# Recognition of a bacterial PIN domain-containing protein by a nanobody

A phenylalanine on one helix of the target, a bacterial PIN domain-containing protein, lay where two of a nanobody's binding loops converged. Around it stretched a largely hydrophobic surface bordered by lysines and arginines. All structures and outcomes described here came from computation, and none was checked by experiment.

Target: MVNKFVDTNIFIEVFVRFGNKSDRCKALLKEAKNLQTSSFVFSEIEWVLRSAYELDKRVVVKCLKTVISSNIEIDNKMILVKAIEFYESHTVDWTDCLNIFLIKDDNVREIYSYDKGLSKFNWVKRLEP

Starting nanobody: QVQLVESGGGLVQAGGSLRLSCAASGFTSNVWRMEWYRQAPGKEREGLAMIFLSGHGTRYADSVKGRFTISRDNAKNTVYLQMNSLKPEDTAVYYCNVLVIGLSFELYDYWGQGTQVTVSA

The predicted pose of the binder on its target:
Amino acid sequence: MVNKFVDTNIFIEVFVRFGNKSDRCKALLKEAKNLQTSSFVFSEIEWVLRSAYELDKRVVVKCLKTVISSNIEIDNKMILVKAIEFYESHTVDWTDCLNIFLIKDDNVREIYSYDKGLSKFNWVKRLEP
Amino acid sequence: QVQLVESGGGLVQAGGSLRLSCAASGFTSNVWRMEWYRQAPGKEREGLAMIFLSGHGTRYADSVKGRFTISRDNAKNTVYLQMNSLKPEDTAVYYCNVLVIGLSFELYDYWGQGTQVTVSA
């Protein structure tokens, strides 16, 4: 079976649009067979929903959970699950959550950053150049 | 049991205004968004406006942008459609819809029974 890739705008059609195109995207995702997407699409979904549609974090989390819980194949799924859970329960940016859990999986514990908010990740040490 | 009850329809002259209400009850799952649709005789149902129940974000179809405004009152679990500068082509039955998106793209639409809006020339 050959998978087909689901790009960000298919998810956006389902989450925040209506019309015939949106209805076709809803049907596609509901029937979810032989589909895959990527962790980068998760970051694009978060950005579009937060920035273009000004939706709050709880709505963004619900969208990301909907995608991760589906039959769509996703690389780095365990990392994404952990990142989503931390993002939901803490006041942090999505990209920080994703990066910090990615580097944890690589056993990287030190980060160059000016973002003092990274202190919420207790397994990393923040370094300022 | 989820129930959606639209109200506020009626007869109005062109250029006039109406405010529709949609009272929602019985939601036990996370509601994603509420929407207004309309259907004129012999035409397909048309999406008009949506609002996300988290408190932010609205979208409008081009046909009503600038004339219609969707809003909500979470304390009353009610969504409104303010319709200004009404035209005869706005004549239709107006429906409230709730979209629930569960995990794994379990998608459920819940519809009200509709309220008639008639715009005379």

Numbering is sequential along each chain and follows no antibody scheme. Initially, the binder's Trp32 (CDR1), Ile101 and Phe105 (CDR3) gathered around that phenylalanine, target Phe15, while binder Arg33 hydrogen-bonded to its backbone. Each variant was made from the template, the best design so far, and compared with it. Mutations were carried forward only when a variant became the new template.

## Gly47Phe + Leu103Ser

Predicted affinity was essentially unchanged. In the binder's framework, Phe47 rested against target Phe18, which glycine had only grazed. In CDR3, Ser103 gave up the leucine's contacts with target Lys65 and Ser69. Either the gain offset the loss or neither mattered much.

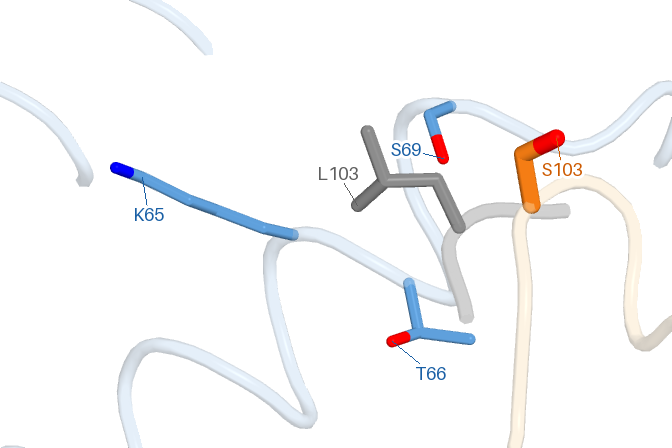
Binder Leu103Ser beside target Lys65, Thr66 and Ser69, with the old side chain gray, the new one orange and target residues blue. Dashes in these pictures mark polar contacts in a single prediction; the text counts only contacts that most of the models share.

## Leu48Phe + Leu103Gln

This variant came out level with the template in the prediction. Framework position 48 remained at the fringe of target Phe18, and Gln103 merely brushed target Ser69. Losing the leucine's packing without an evident replacement suggested that it had contributed little.

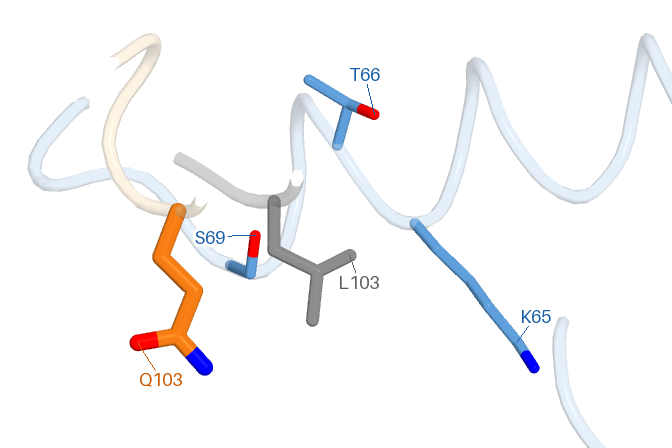
Binder Leu103Gln near target Lys65, Thr66 and Ser69.

## Phe52Asp + Phe105Met

The pair underperformed severely in silico, and the complex could not be modelled with confidence. In the template, Phe52 of CDR2 had covered target Val16 and Leu55, while Phe105 sat among target Phe11, Val14, Phe15, Leu29 and Val67. Aspartate is poorly suited to a nonpolar patch and methionine lacks a rigid ring, so either could have been responsible.

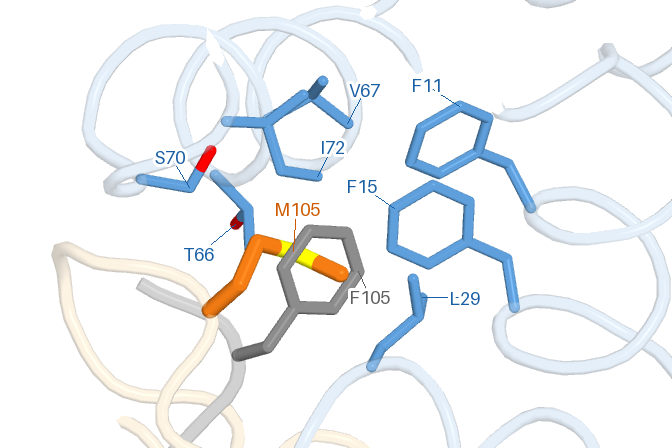
Binder Phe105Met with target Phe11, Phe15, Leu29 and Val67.

## Asn30Ser + Leu103Phe

No appreciable change in predicted affinity followed. Ser30 in CDR1 lost the asparagine's marginal contact with target Lys62, and Phe103 kept contact with target Ser69 but not Lys65. Binder position 103 thus appeared to tolerate small, polar and aromatic side chains alike.

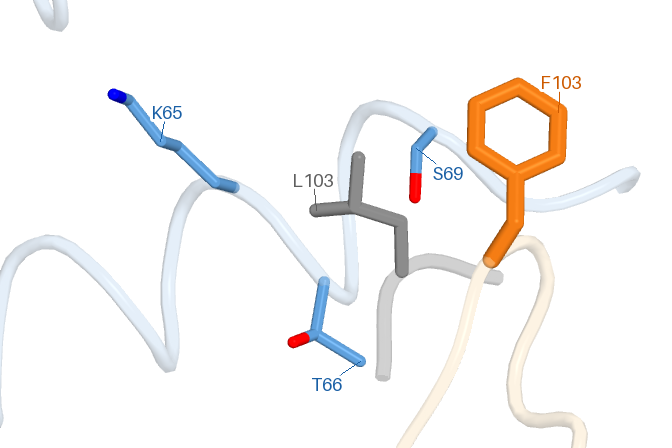
Binder Leu103Phe alongside target Lys65, Thr66 and Ser69.

## Ser54Glu + Leu99Phe

Predicted affinity increased, and this variant became the template. Ser54 in CDR2 had only skirted target Asp56, Arg58 and Val59, whereas glutamate formed a salt bridge with target Lys62. In CDR3, Phe99 lay against target Lys26, which leucine had scarcely reached. Both plausibly exploited the basic border, since a lysine offers a charged tip to a carboxylate and a hydrocarbon stem to a ring.

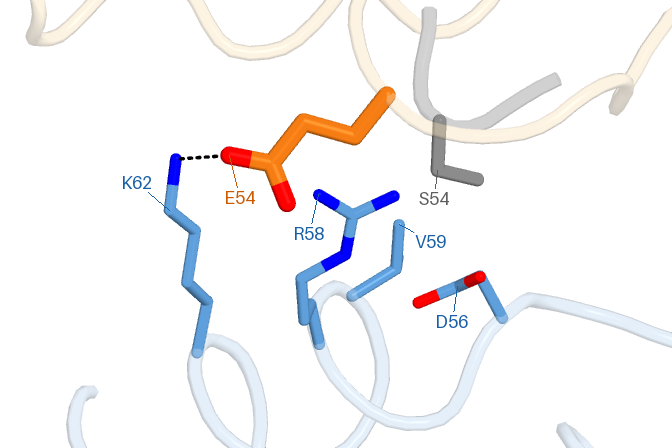
Binder Ser54Glu among target Asp56, Arg58, Val59 and Lys62.

## Gly47Arg + Leu48Ser

These framework mutations came out behind in the prediction. Arg47 reached target Phe18, but Ser48 lost its tenuous contact there, and binder Met50 and Phe52 left target Val16 and Val59, respectively. Replacing a normally inward-facing leucine may have disturbed the support for CDR2.

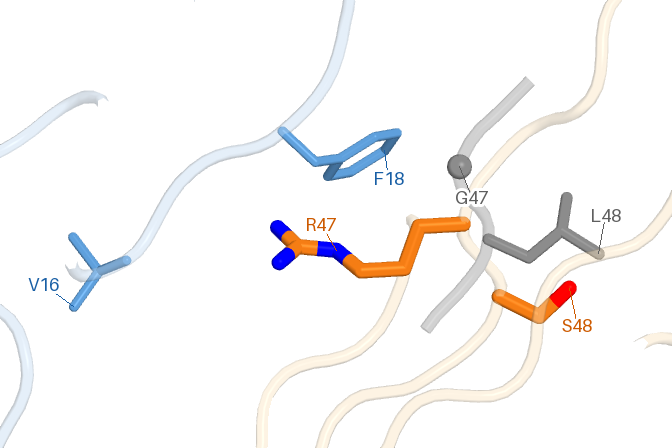
Binder Gly47Arg + Leu48Ser near target Val16 and Phe18.

## Ile101Leu + Ser104Gly + Phe105Arg

The variant underperformed the template in silico. Leu101 preserved the contacts with target Phe15 and Thr66, while Gly104 lost a hydrogen bond to target Ser69. Arg105 abandoned the hydrophobic pocket and touched only target Ser69 and Ser70. Because burying a charge is costly, the emptied pocket was the likeliest cause, though it was not tested separately.

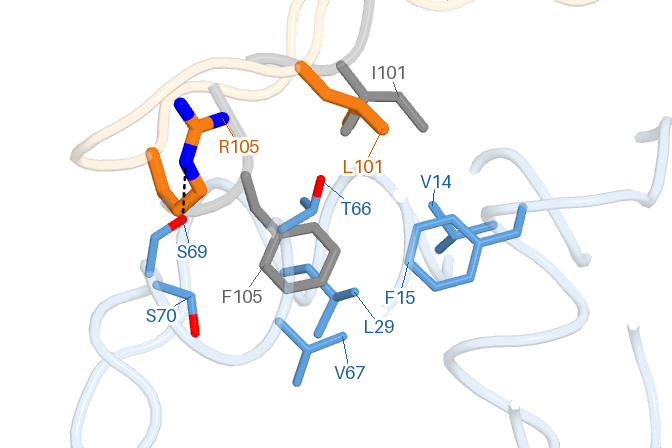
Binder Phe105Arg + Ile101Leu with target Phe15, Leu29, Thr66, Ser69 and Ser70.

## Gly47His + Phe105Arg

Predicted affinity decreased sharply. His47 met target Phe18, but Arg105 again stayed outside the pocket, this time against target Lys30 and Asn71. A salt bridge between binder Asp109 and target Lys26 evidently did not compensate. The recurrence strengthened the inference that the pocket needed its phenylalanine.

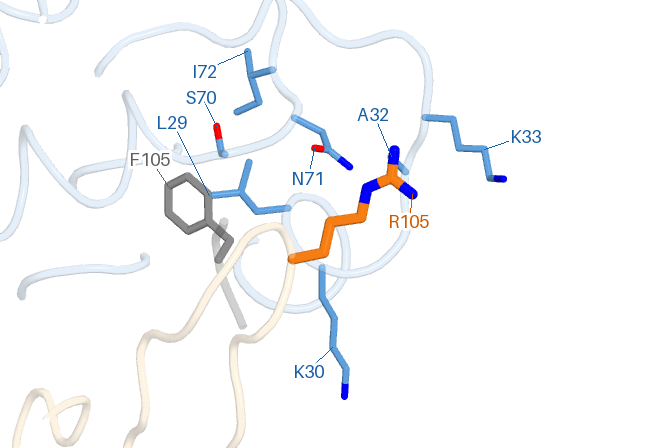
Binder Phe105Arg near target Leu29, Lys30, Ser70 and Asn71.

## Phe52Tyr + Gly55Trp + Phe99Tyr

Together these came out behind the template in the prediction. Tyr52 hydrogen-bonded to the backbone of target Phe15 but lost target Val16, and Tyr99 still rested on target Lys26. Trp55 in CDR2 spread over target Asp56, Arg58 and Val59, which glycine had at most grazed. The added contacts did not explain the decline; the loop may have needed glycine's flexibility.

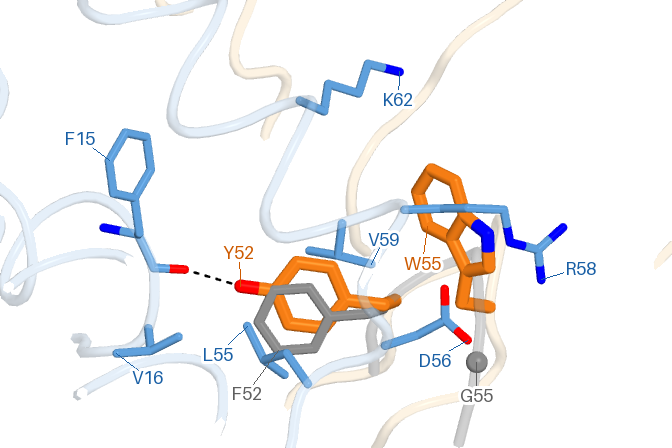
Binder Phe52Tyr + Gly55Trp facing target Phe15, Val16, Asp56, Arg58 and Val59.

## Met50Asp + Phe52Tyr + Phe99Ile

A large decrease in predicted affinity resulted. Met50 of CDR2 had lain across target Val16, Arg17 and Phe18, whereas Asp50 hardly reached Phe18. Tyr52 retained the phenylalanine's contacts, but Ile99 drew away from target Lys26, and the salt bridge from binder Glu54 disappeared. Lost nonpolar coverage at binder positions 50 and 99 probably contributed.

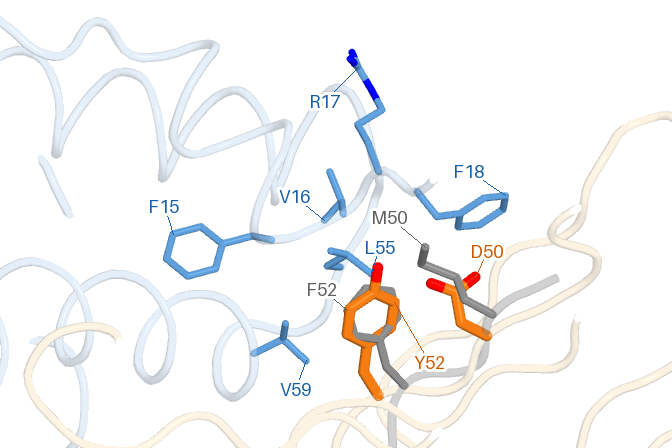
Binder Phe52Tyr + Met50Asp opposite target Val16, Arg17, Phe18 and Leu55.

## Glu54Asp + Ser104Gly

The variant matched the template in silico. The shorter Asp54 paired with target Arg58 instead of Lys62. Gly104 kept a backbone hydrogen bond to target Ser69 and added one to the backbone of target Thr66. Either acid seemed able to find a basic partner from binder position 54.

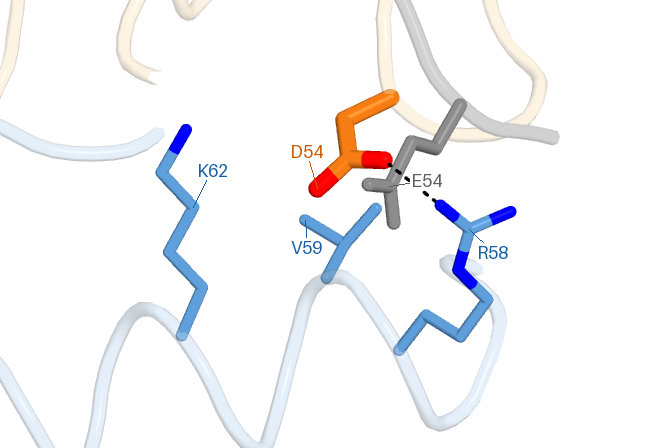
Binder Glu54Asp beside target Arg58, Val59 and Lys62.

## Leu48Gln + Glu54Lys

Here predicted affinity decreased. Gln48 remained peripheral to target Phe18, while Lys54 lost the salt bridge with target Lys62 and found no lasting partner. Repulsion from the basic border was a reasonable explanation, although the polar framework mutation could have shared the blame.

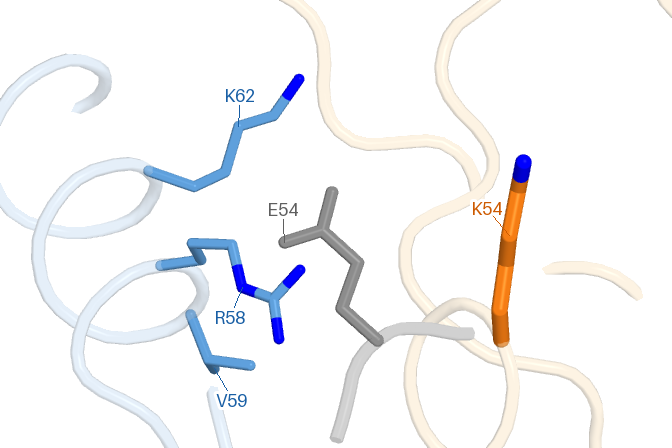
Binder Glu54Lys near target Arg58, Val59 and Lys62.

## Gly47Gln + Ala49Leu + Leu107Pro

This combination underperformed in silico. In the framework, Gln47 contacted target Phe18 and Leu49 stayed marginal. In CDR3, Leu107 had packed against target Lys26 and hydrogen-bonded through its backbone to target Lys30; proline did neither. Binder Phe99 and Ile101 also left target Lys26 and Phe15, respectively, suggesting that the rigid proline had reshaped the loop.

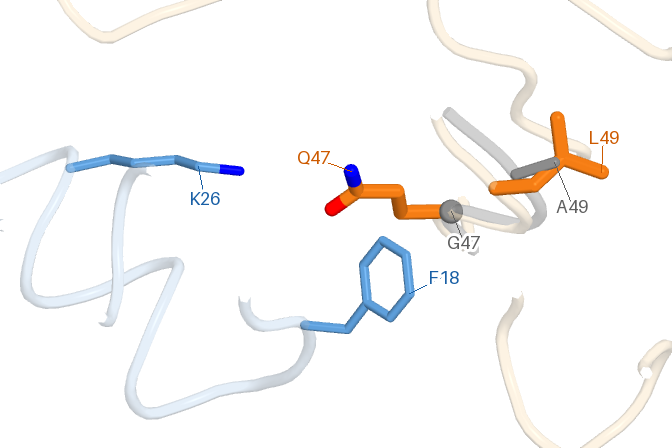
Binder Gly47Gln + Ala49Leu with target Phe18 and Lys26, the old binder superimposed on the new pose.

## Ser29Arg + Leu107Tyr

The pair outperformed the template in silico and replaced it. Neither serine nor arginine at CDR1 position 29 held a persistent contact. Tyr107, however, extended the leucine's packing on target Lys26 to Val14 and Lys30, and hydrogen-bonded to the Lys26 backbone. A broad ring bearing a hydroxyl suited this mixed surface and was the more probable source of the gain.

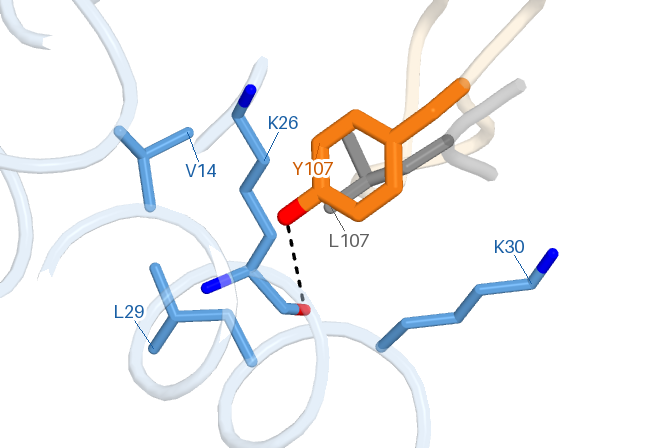
Binder Leu107Tyr among target Val14, Lys26, Leu29 and Lys30.

## Arg29Asp + Val100Gly + Ser104Phe

This variant came out ahead in the prediction and became the template. Binder Asp29 just approached target Lys62, and CDR3 position 100 remained without steady contact. Phe104 exchanged the serine's hydrogen bonds to target Ser69 for packing on target Ser70 and Asn71. Wider coverage, better charge complementarity or a freer loop might each have helped.

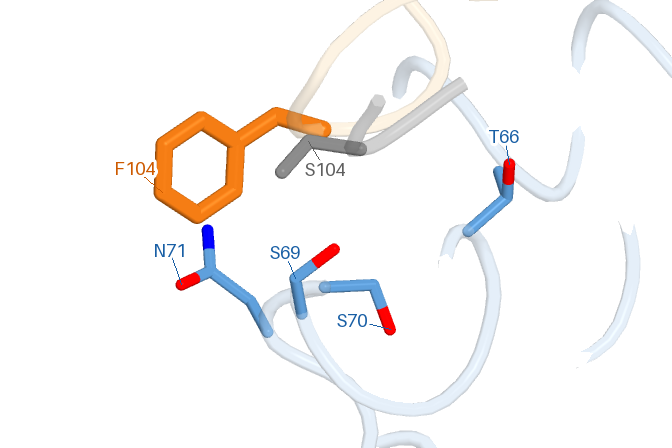
Binder Ser104Phe beside target Thr66, Ser69, Ser70 and Asn71.

## The resulting design

The best design overall carried Ser29Asp + Ser54Glu + Leu99Phe + Val100Gly + Ser104Phe + Leu107Tyr. It far outperformed the starting nanobody in silico, and its interface was modelled with confidence. In that model, binder Glu54 lay against target Arg58 without its earlier salt bridge, while binder Glu106 paired with target Lys30.

Final nanobody: QVQLVESGGGLVQAGGSLRLSCAASGFTDNVWRMEWYRQAPGKEREGLAMIFLEGHGTRYADSVKGRFTISRDNAKNTVYLQMNSLKPEDTAVYYCNVFGIGLFFEYYDYWGQGTQVTVSA

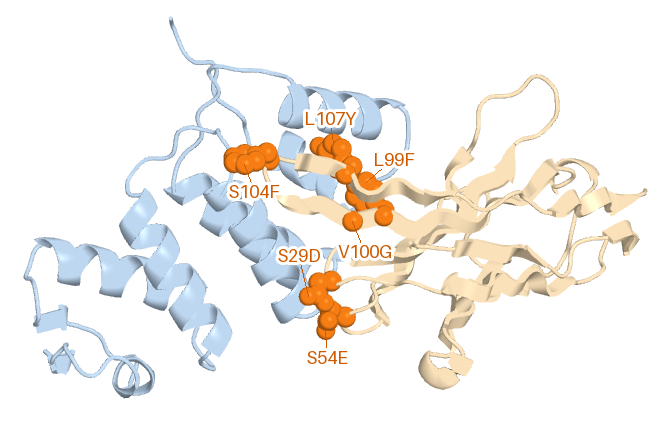
The final complex, with the target pale blue, the binder pale orange and side chains differing from the start as orange spheres.

## What the predictions favored

The predictions favored a hydrophobic core, with binder Phe105 in the pocket lined by target Phe11, Phe15, Leu29 and Val67, and binder Met50 and Phe52 over target Val16, Phe18 and Leu55. Binder Trp32 and Arg33 stayed at target Phe15 but were never varied. At the border, the favored designs placed an acid at binder position 54 near target Arg58 and Lys62, Phe99 and Tyr107 along target Lys26, and Phe104 against target Ser70 and Asn71. Binder position 103 was permissive.

Disfavored variants carried charge at binder positions 50, 52 or 105, lysine at 54, tryptophan at 55, proline at 107 or polar replacements at 48. Extra framework contact with target Phe18 brought no predicted benefit. Since mutations were always tested in groups, these individual preferences remained inferences.